Student: What is the target, and where on it are we looking?

Tutor: It is a TonB C-terminal domain-containing protein from a Verrucomicrobiota bacterium, possibly just one domain of it. The site is mostly helical, bordered by strand and loop residues.

Student: Here is the target sequence: MSGNITNRGISSVNALGTPLGRYEKILKDSIGSRWYSYVDQKRDLISIGTLQLRFDVDRSGRVKNLKITENTSNESFANICVQSVLESQLPPIPDDLANTLPTEGLEIEGMNFIIYPN

And here is the starting binder, a nanobody: QVQLQESGGGLVQAGDSLRLSCTTSGSTFSFIAVGWFRQAPGEEREFGASISSDGSTKYADSVKGRFTISRDNAKNTVYLQMNSLKAEDTAVYYCAAAYGSASANERDYDYWGQGTQVTVSS

Computed backbone of the complex, before any changes:
């Protein structure tokens, strides 16, 4: 089984050297752990493809304004991806990061969920 | 963490109408699709109708034209309006929830209510 989560807006090199990079890693790891578990449980229902989500994270760690911006897989895959994001328990955004963000919080412009062929 | 409670079931006569309600708890209702499934005694549970988070609907052929599903986001509630009821509509009716898109496949729904009995007498 081959699958992956990527986030288009996240810097890849030296990301852990900034408050943003550290929070984005927490976000990806939390969502990913739920996503891989759901994919494994419902493997027979999902098809190969890619889904992209956009959403905001407010200062308390709550997900807002979530939208599917692309889906080449099926509806069961979309439901798993949305569930993974909405049921993740994200910590509050640390003050040093939150003070640099707009009122809406942190925007995740494109998080990709990918199922590859075997 | 979605909790669902059905209400509105009961005993009615053939030809009557009945409205079922499915009330959800939680602040995530705007992301939720809801499906209504039903199970008659000795039968497998079958799809009735569903409504996506964006309001799109699906209906089983056996209820199309007689049942109408709708949602009221302000009340966190999904309704199933059942008109021209027949004896074969007798069943326990369950509401179920998933995130995002509605489906006729019960395995797509992770959260289920306890059911409400609808009995249609001839």
């Amino acid at each position: 089984m081959s699958g992956n989560i990527t986030n288009r807006g996240i810097s890849s090199v030296n990301a852990l050297g900034t408050p943003l990079g550290r929070y984005e890693k927490i976000l990806k790891d939390s969502i990913g752990s739920r996503w891989y578990s759901y994919v494994d449980q419902k493997r027979d229902l999902i098809s190969i493809g890619t889904l992209q989500l956009r959403f905001d994270v407010d200062r308390s760690g709550r997900v807002k304004n979530l939208k599917i911006t692309e889906n080449t897989s099926n509806e069961s895959f979309a439901n798993i991806c949305v569930q993974s994001v909405l049921e993740s328990q994200l910590p509050p955004i640390p003050d040093d990061l939150a003070n640099t963000l707009p009122t809406e919080g942190l925007e995740i412009e494109g998080m990709n969920f990918i199922i590859y062929p075997n | 963490q979605v909790q669902l409670q059905e209400s509105g079931g009961g005993l009615v006569q053939a030809g009557d109408s009945l409205r079922l309600s499915c009330t959800t708890s939680g602040s995530t209702f705007s992301f939720i699709a809801v499906g209504w499934f039903r199970q008659a005694p000795g039968e497998e549970r079958e799809f009735g109708a569903s409504i996506s988070s964006d309001g799109s609907t699906k209906y089983a052929d056996s209820v199309k034209g007689r049942f109408t599903i709708s949602r009221d986001n302000a009340k966190n509630t999904v309704y199933l309006q059942m008109n021209s009821l027949k004896a074969e509509d007798t069943a326990v009716y369950y509401c179920a929830a998933a995130y995002g898109s509605a489906s006729a496949n019960e395995r797509d729904y992770d959260y289920w209510g306890q059911g409400t009995q609808v009995t249609v007498s001839s």

Tutor: Numbering runs sequentially along each chain, not by an antibody scheme. Every structure here is modeled, and every verdict on binding is predicted from a modeled interface, not measured. Each design is built on and compared with the best so far, the template. The starting nanobody has no reliable placement on the target, so we cannot say what its residues touch.

Student: Does S27I+F31E+G100H+S101T, spanning the binder's CDR1 and CDR3 loops, hurt or help binding?

Tutor: Neither, by prediction. The placement remains uncertain, and we keep the template.

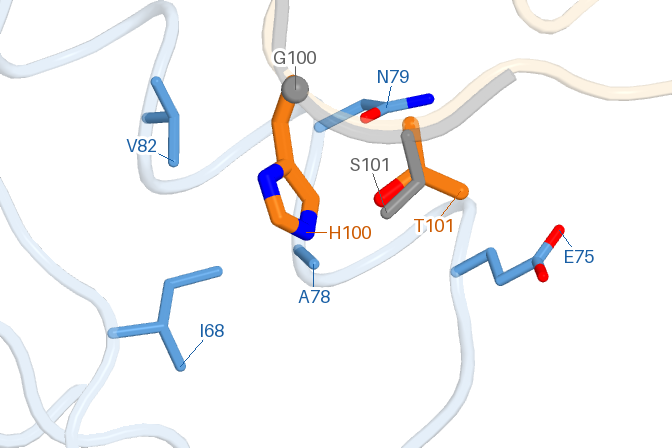
G100H and S101T near target E75, A78 and N79, with old side chains gray, new ones orange and target residues blue. The close-ups each come from a single predicted structure, whose polar contacts are dashed; the text counts only contacts that most of the models share.

Student: Is S101D alone, in CDR3, good or bad news?

Tutor: Bad news for predicted binding. It adds a negative charge, but without a trustworthy pose there are no contacts to explain the result.

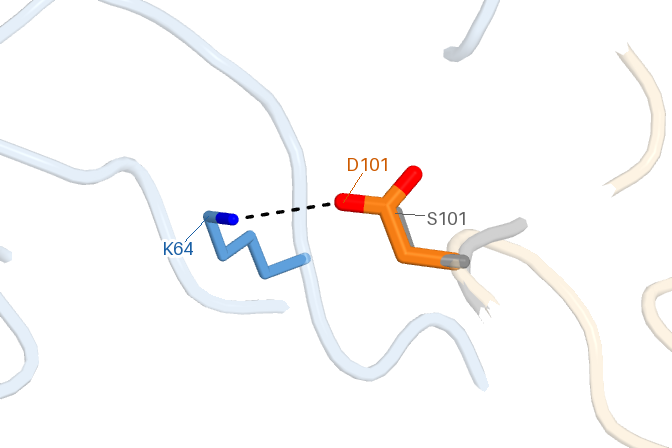
S101D near target K64, with the old binder laid onto the new pose.

Student: What is the expected outcome of Y99S, also in CDR3?

Tutor: Probably diminished binding. An aromatic ring gives way to a small polar side chain, and the binder still does not settle.

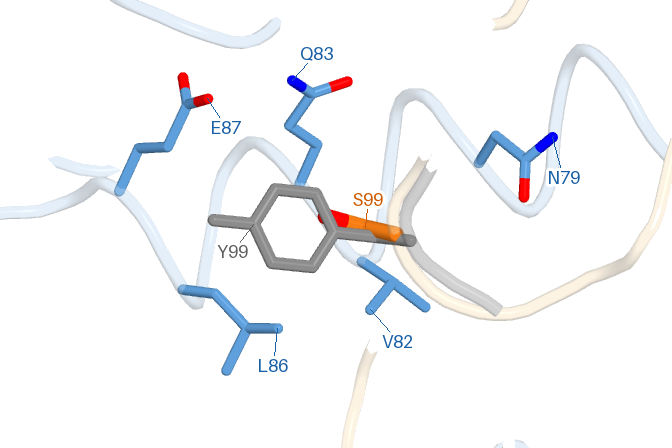
Y99S near target V82, Q83, L86 and E87.

Student: Is Y99E likely to gain or lose affinity?

Tutor: It is predicted to lose affinity. Like serine, glutamate does worse than tyrosine here and yields no dependable pose.

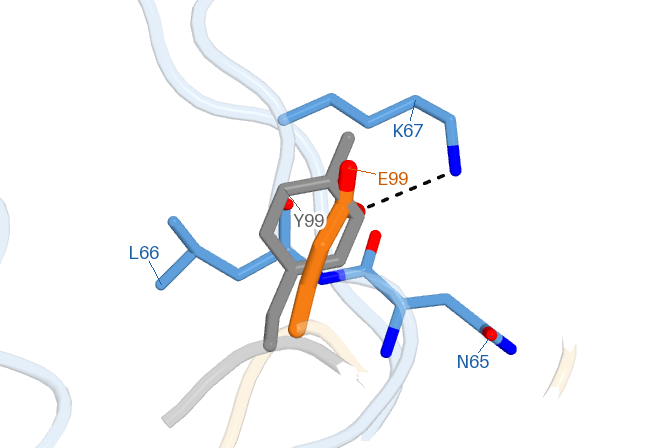
Y99E near target N65, L66 and K67, with the old binder laid onto the new pose.

Student: Does S27K+G100A+R107G+D108G, in CDR1 and CDR3, tend to improve or spoil binding?

Tutor: It tends to spoil it in the model. The added glycines could loosen CDR3, but the pose is unresolved and no substitution can be singled out.

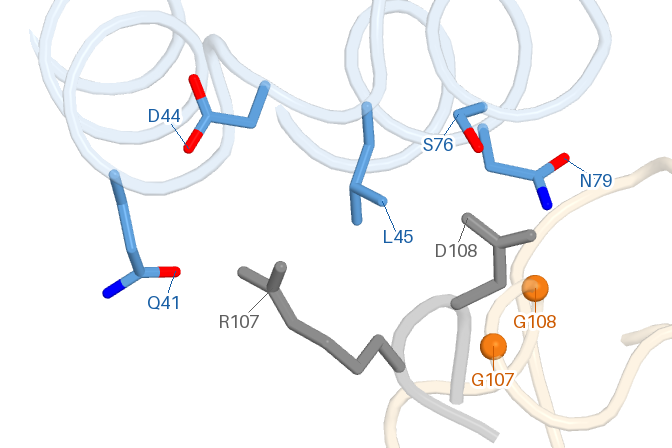
R107G and D108G near target D44, L45 and S76.

Student: Does A102I, in CDR3, hurt or help?

Tutor: It is predicted to hurt. The larger hydrophobic side chain brings no convincing placement, so the cause is unknown.

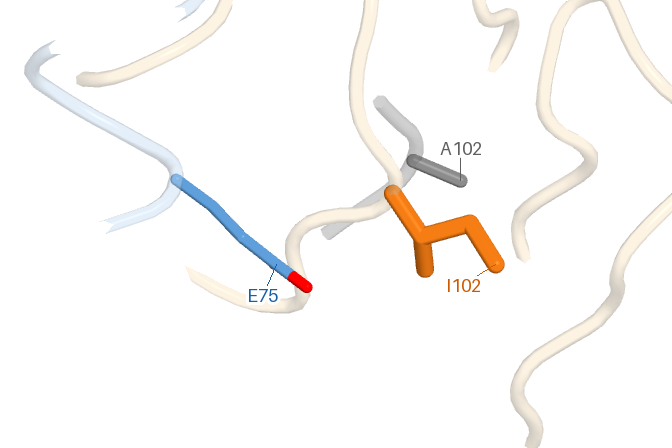
A102I near target E75.

Student: Is F31L+G100R+S101N+A102P, again in CDR1 and CDR3, good or bad news?

Tutor: Bad news, as computed. Size, charge and backbone freedom change together, with no credible interface to interpret. The starting sequence remains the template.

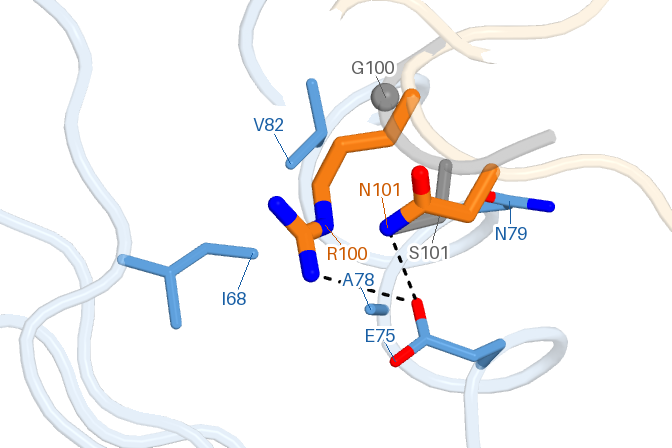
G100R and S101N near target E75, N79 and V82.

Student: What is the expected outcome of D108Q, at a CDR3 aspartate with no known contacts?

Tutor: Probably improved binding, and it becomes the template. The binder now has a credible pose, in which Q108 hydrogen-bonds to target S76 and rests against it. A longer, neutral amide may suit a region that includes the acidic target residues D44 and E75.

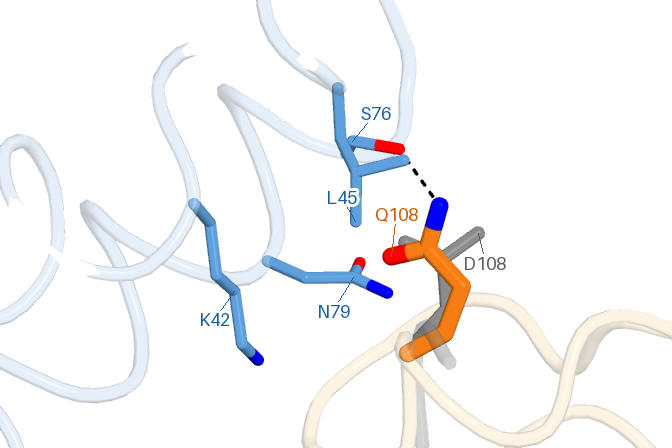
D108Q near target K42, L45, S76 and N79.

Student: On this template, binder S101 lies against target E75, and its backbone hydrogen-bonds to N79. Is S101D likely to gain or lose affinity?

Tutor: It is predicted to lose a great deal, and the pose becomes unreliable. A carboxylate beside E75 would plausibly be repelled.

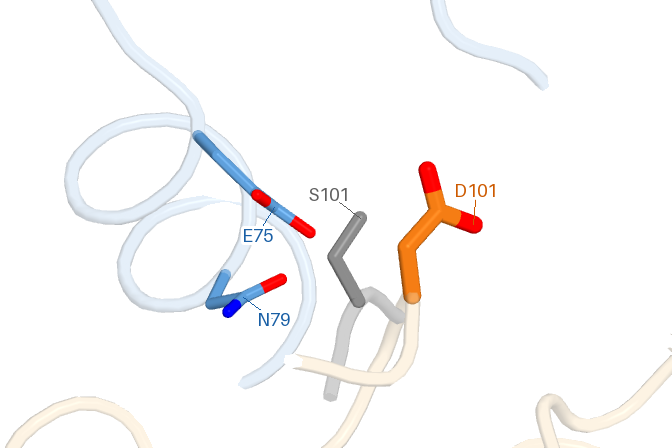
S101D near target E75 and N79.

Student: Binder T28, in CDR1, makes no consistent target contact. Does T28Q tend to improve or spoil binding?

Tutor: It tends to improve it in the model, so we carry it forward. Q28 only grazes target V63 and L86, while binder Q108 stops packing against S76. These contacts do not really explain the gain.

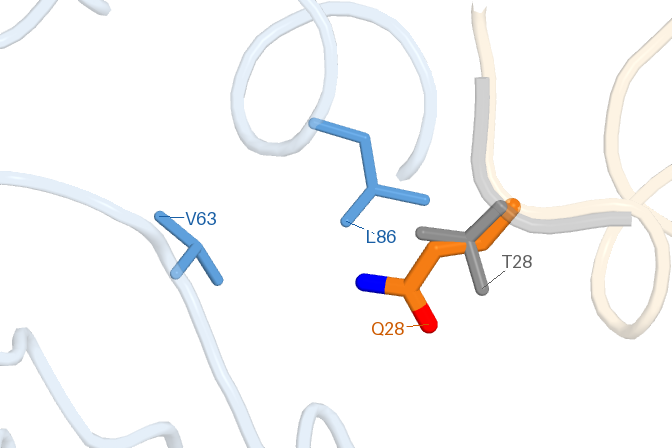
T28Q near target V63 and L86.

Student: Binder F31, in CDR1, sits against target L66 and L86. Does F31L hurt or help?

Tutor: The prediction is that it hurts. L31 keeps L86 but loses L66, suggesting that leucine cannot span this hydrophobic patch as the ring does.

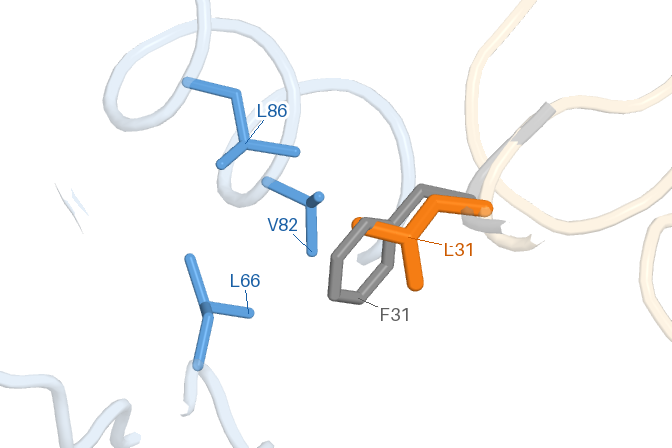
F31L near target L66, V82 and L86.

Student: Next is F31S+Y99W+D110L+Y111M. F31 covers that same patch. In CDR3, Y99 packs against target V82, Q83, L86 and E87, hydrogen-bonding to E87 and, through its backbone, to N79. D110 forms a salt bridge with K42 and a hydrogen bond with Q83, and Y111 hydrogen-bonds to Q83 and E87. Good or bad news?

Tutor: Very bad news for predicted binding, with no reliable pose left. Removing the ring at 31 along with the polar groups at 110 and 111 probably costs too much, though their shares cannot be separated from that of Y99W.

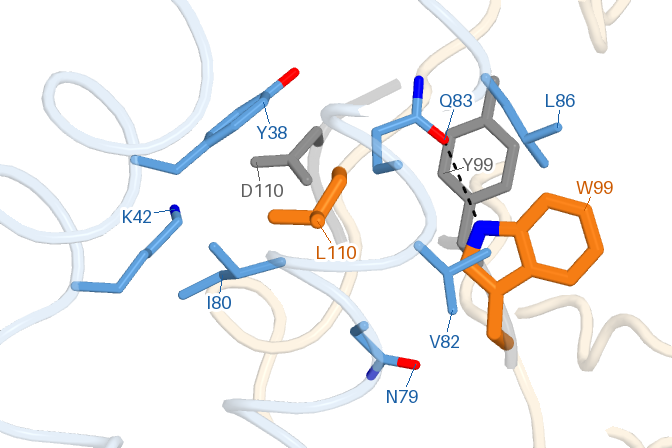
Y99W and D110L near target K42, V82, Q83 and L86.

Student: With Q28 in the template, binder S101 still meets target E75 and N79. What is the expected outcome of S101D now?

Tutor: Probably much diminished binding, and the binder again loses its placement. That fits the same inferred repulsion from E75.

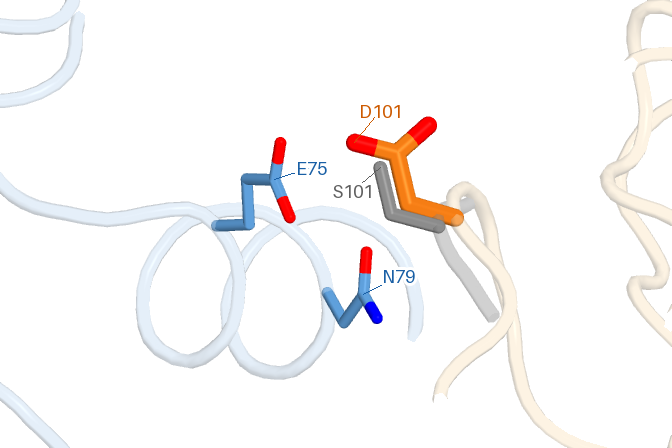
S101D near target E75 and N79.

Student: Consider A98V+Y99T+G100L+Y111F, all in CDR3. A98 has no lasting contact and G100 just brushes target N79. Y99 still spans N79, V82, Q83, L86 and E87, and Y111 bonds to Q83 and E87. Is affinity likely to rise or fall?

Tutor: It is predicted to rise, giving a new template. V98 packs against target N79, and L100 against A78, N79 and V82. T99 keeps the backbone bond to N79, lies on V82 and Q83, and hydrogen-bonds to Q83, while F111 only skims Q83 and E87. Binder F31 also gains V82, and Q108 gains L45. Broader packing along the helix may outweigh the lost bonds to E87, but no single substitution can take the credit.

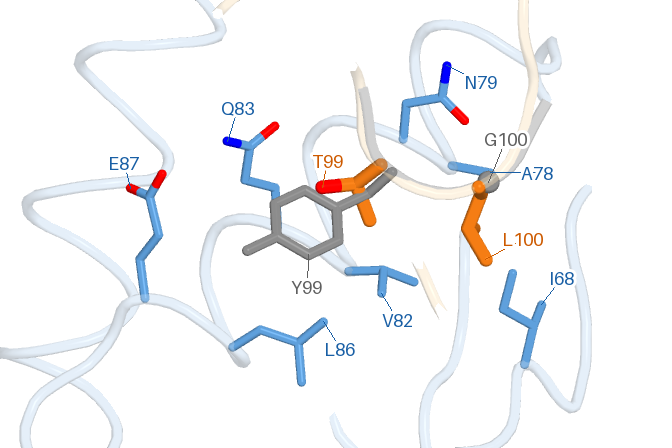
Y99T and G100L near target A78, N79, V82 and Q83.

Student: Binder V98 now rests on target N79. Does V98H tend to improve or spoil binding?

Tutor: It spoils it badly in the model. H98 still packs against N79 and adds a hydrogen bond to it. Binder T99 gains bonds to the N79 backbone and to Q83, and R107 to the Q41 backbone. However, T99 loses its own backbone bond to N79 and its packing on V82, and Q108 leaves L45. The bulkier ring probably shifts the loop, and extra hydrogen bonds need not repay that.

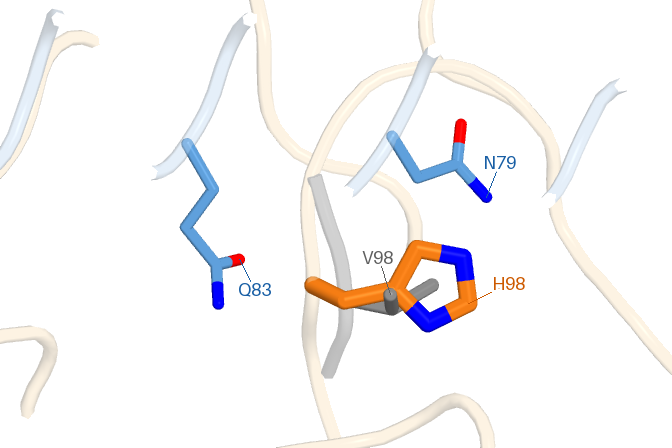
V98H near target N79 and Q83.

Student: Binder F111 has only glancing contact with target Q83 and E87. Does F111Y hurt or help?

Tutor: It is predicted to help, and we keep it. The restored tyrosine hydrogen-bonds to target Y38 and E87. Only a hydroxyl is added, so those bonds are the likely reason, and the earlier combination probably gained despite Y111F.

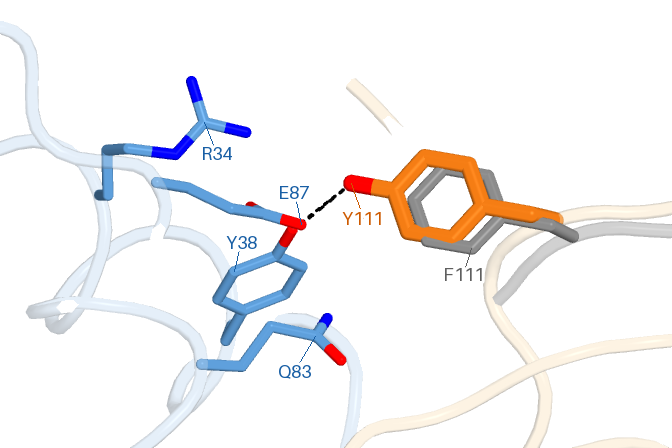
F111Y near target Y38, Q83 and E87.

Student: Take T99K+R107I+D110Y+Y111L, in CDR3. T99 bonds to target N79 and Q83 and packs on V82 and Q83. R107 pairs with D44, bonds to the Q41 backbone and lies against L45. D110 holds K42 and Q83, and Y111 holds Y38 and E87. Good or bad news?

Tutor: Very bad news, by prediction, and the pose is no longer dependable. The side chains behind the salt bridges and much of the hydrogen bonding go at once. That probably explains it, without showing which matters most.

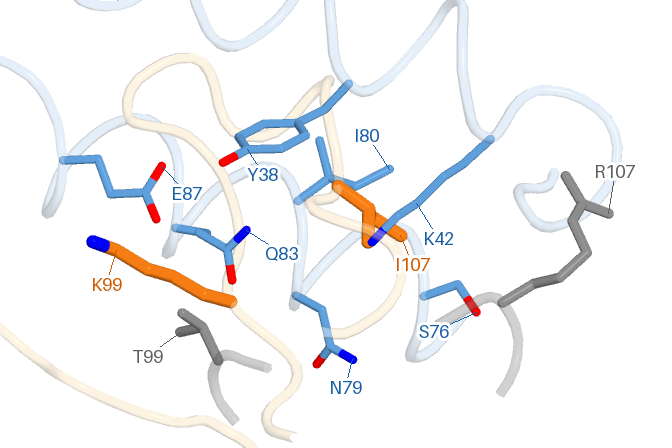
T99K and R107I near target K42, N79 and Q83, with the variant laid onto the earlier design's pose.

Student: Binder F31 now covers target L66, V82 and L86. What is the expected outcome of F31I?

Tutor: Probably greatly diminished binding, with no trustworthy placement. Taken with F31L, this suggests that hydrophobicity alone is insufficient and the patch prefers a broad, flat ring.

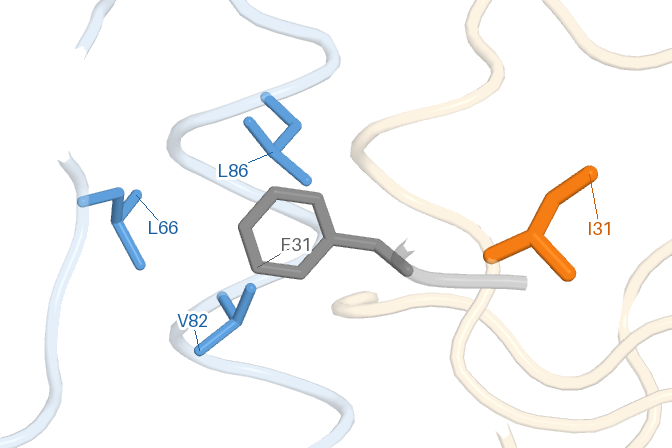
F31I near target L66, V82 and L86, with the variant laid onto the earlier design's pose.

Student: Which design is best overall?

Tutor: The one carrying T28Q+A98V+Y99T+G100L+D108Q. Its predicted binding is far better than the start's, though its interface is modeled with only moderate confidence.

Its sequence is: QVQLQESGGGLVQAGDSLRLSCTTSGSQFSFIAVGWFRQAPGEEREFGASISSDGSTKYADSVKGRFTISRDNAKNTVYLQMNSLKAEDTAVYYCAAVTLSASANERQYDYWGQGTQVTVSS

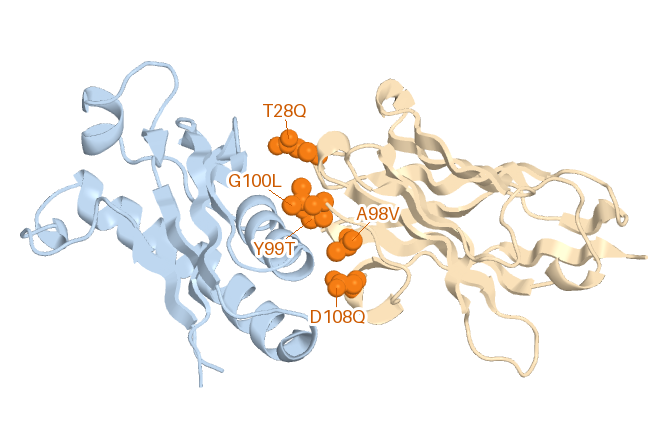
The whole final complex, with the target pale blue, the binder pale orange and side chains that differ from the start as orange spheres.

Student: So what does this target want from a binder?

Tutor: The predictions favor an interface carried by CDR3, supported by phenylalanine at binder position 31 over target L66, V82 and L86. Along the target helix from E75 to Q83, they favor compact valine at 98, threonine at 99 and hydrophobic leucine at 100, which arrived as a group, followed by small, neutral serine at 101.

Around that packing, they favor matched polar partners: binder R107 with target D44, D110 with K42 and Q83, and the Y111 hydroxyl with Y38 and E87, though R107 and D110 are never changed alone. Neutral Q108 bonds to target S76 and K42 and rests on L45. Glutamine at 28 is also favored, for unclear reasons.

The predictions argue against aspartate at 101 or 108, histidine at 98, leucine or isoleucine in place of F31, and stripping several polar partners at once.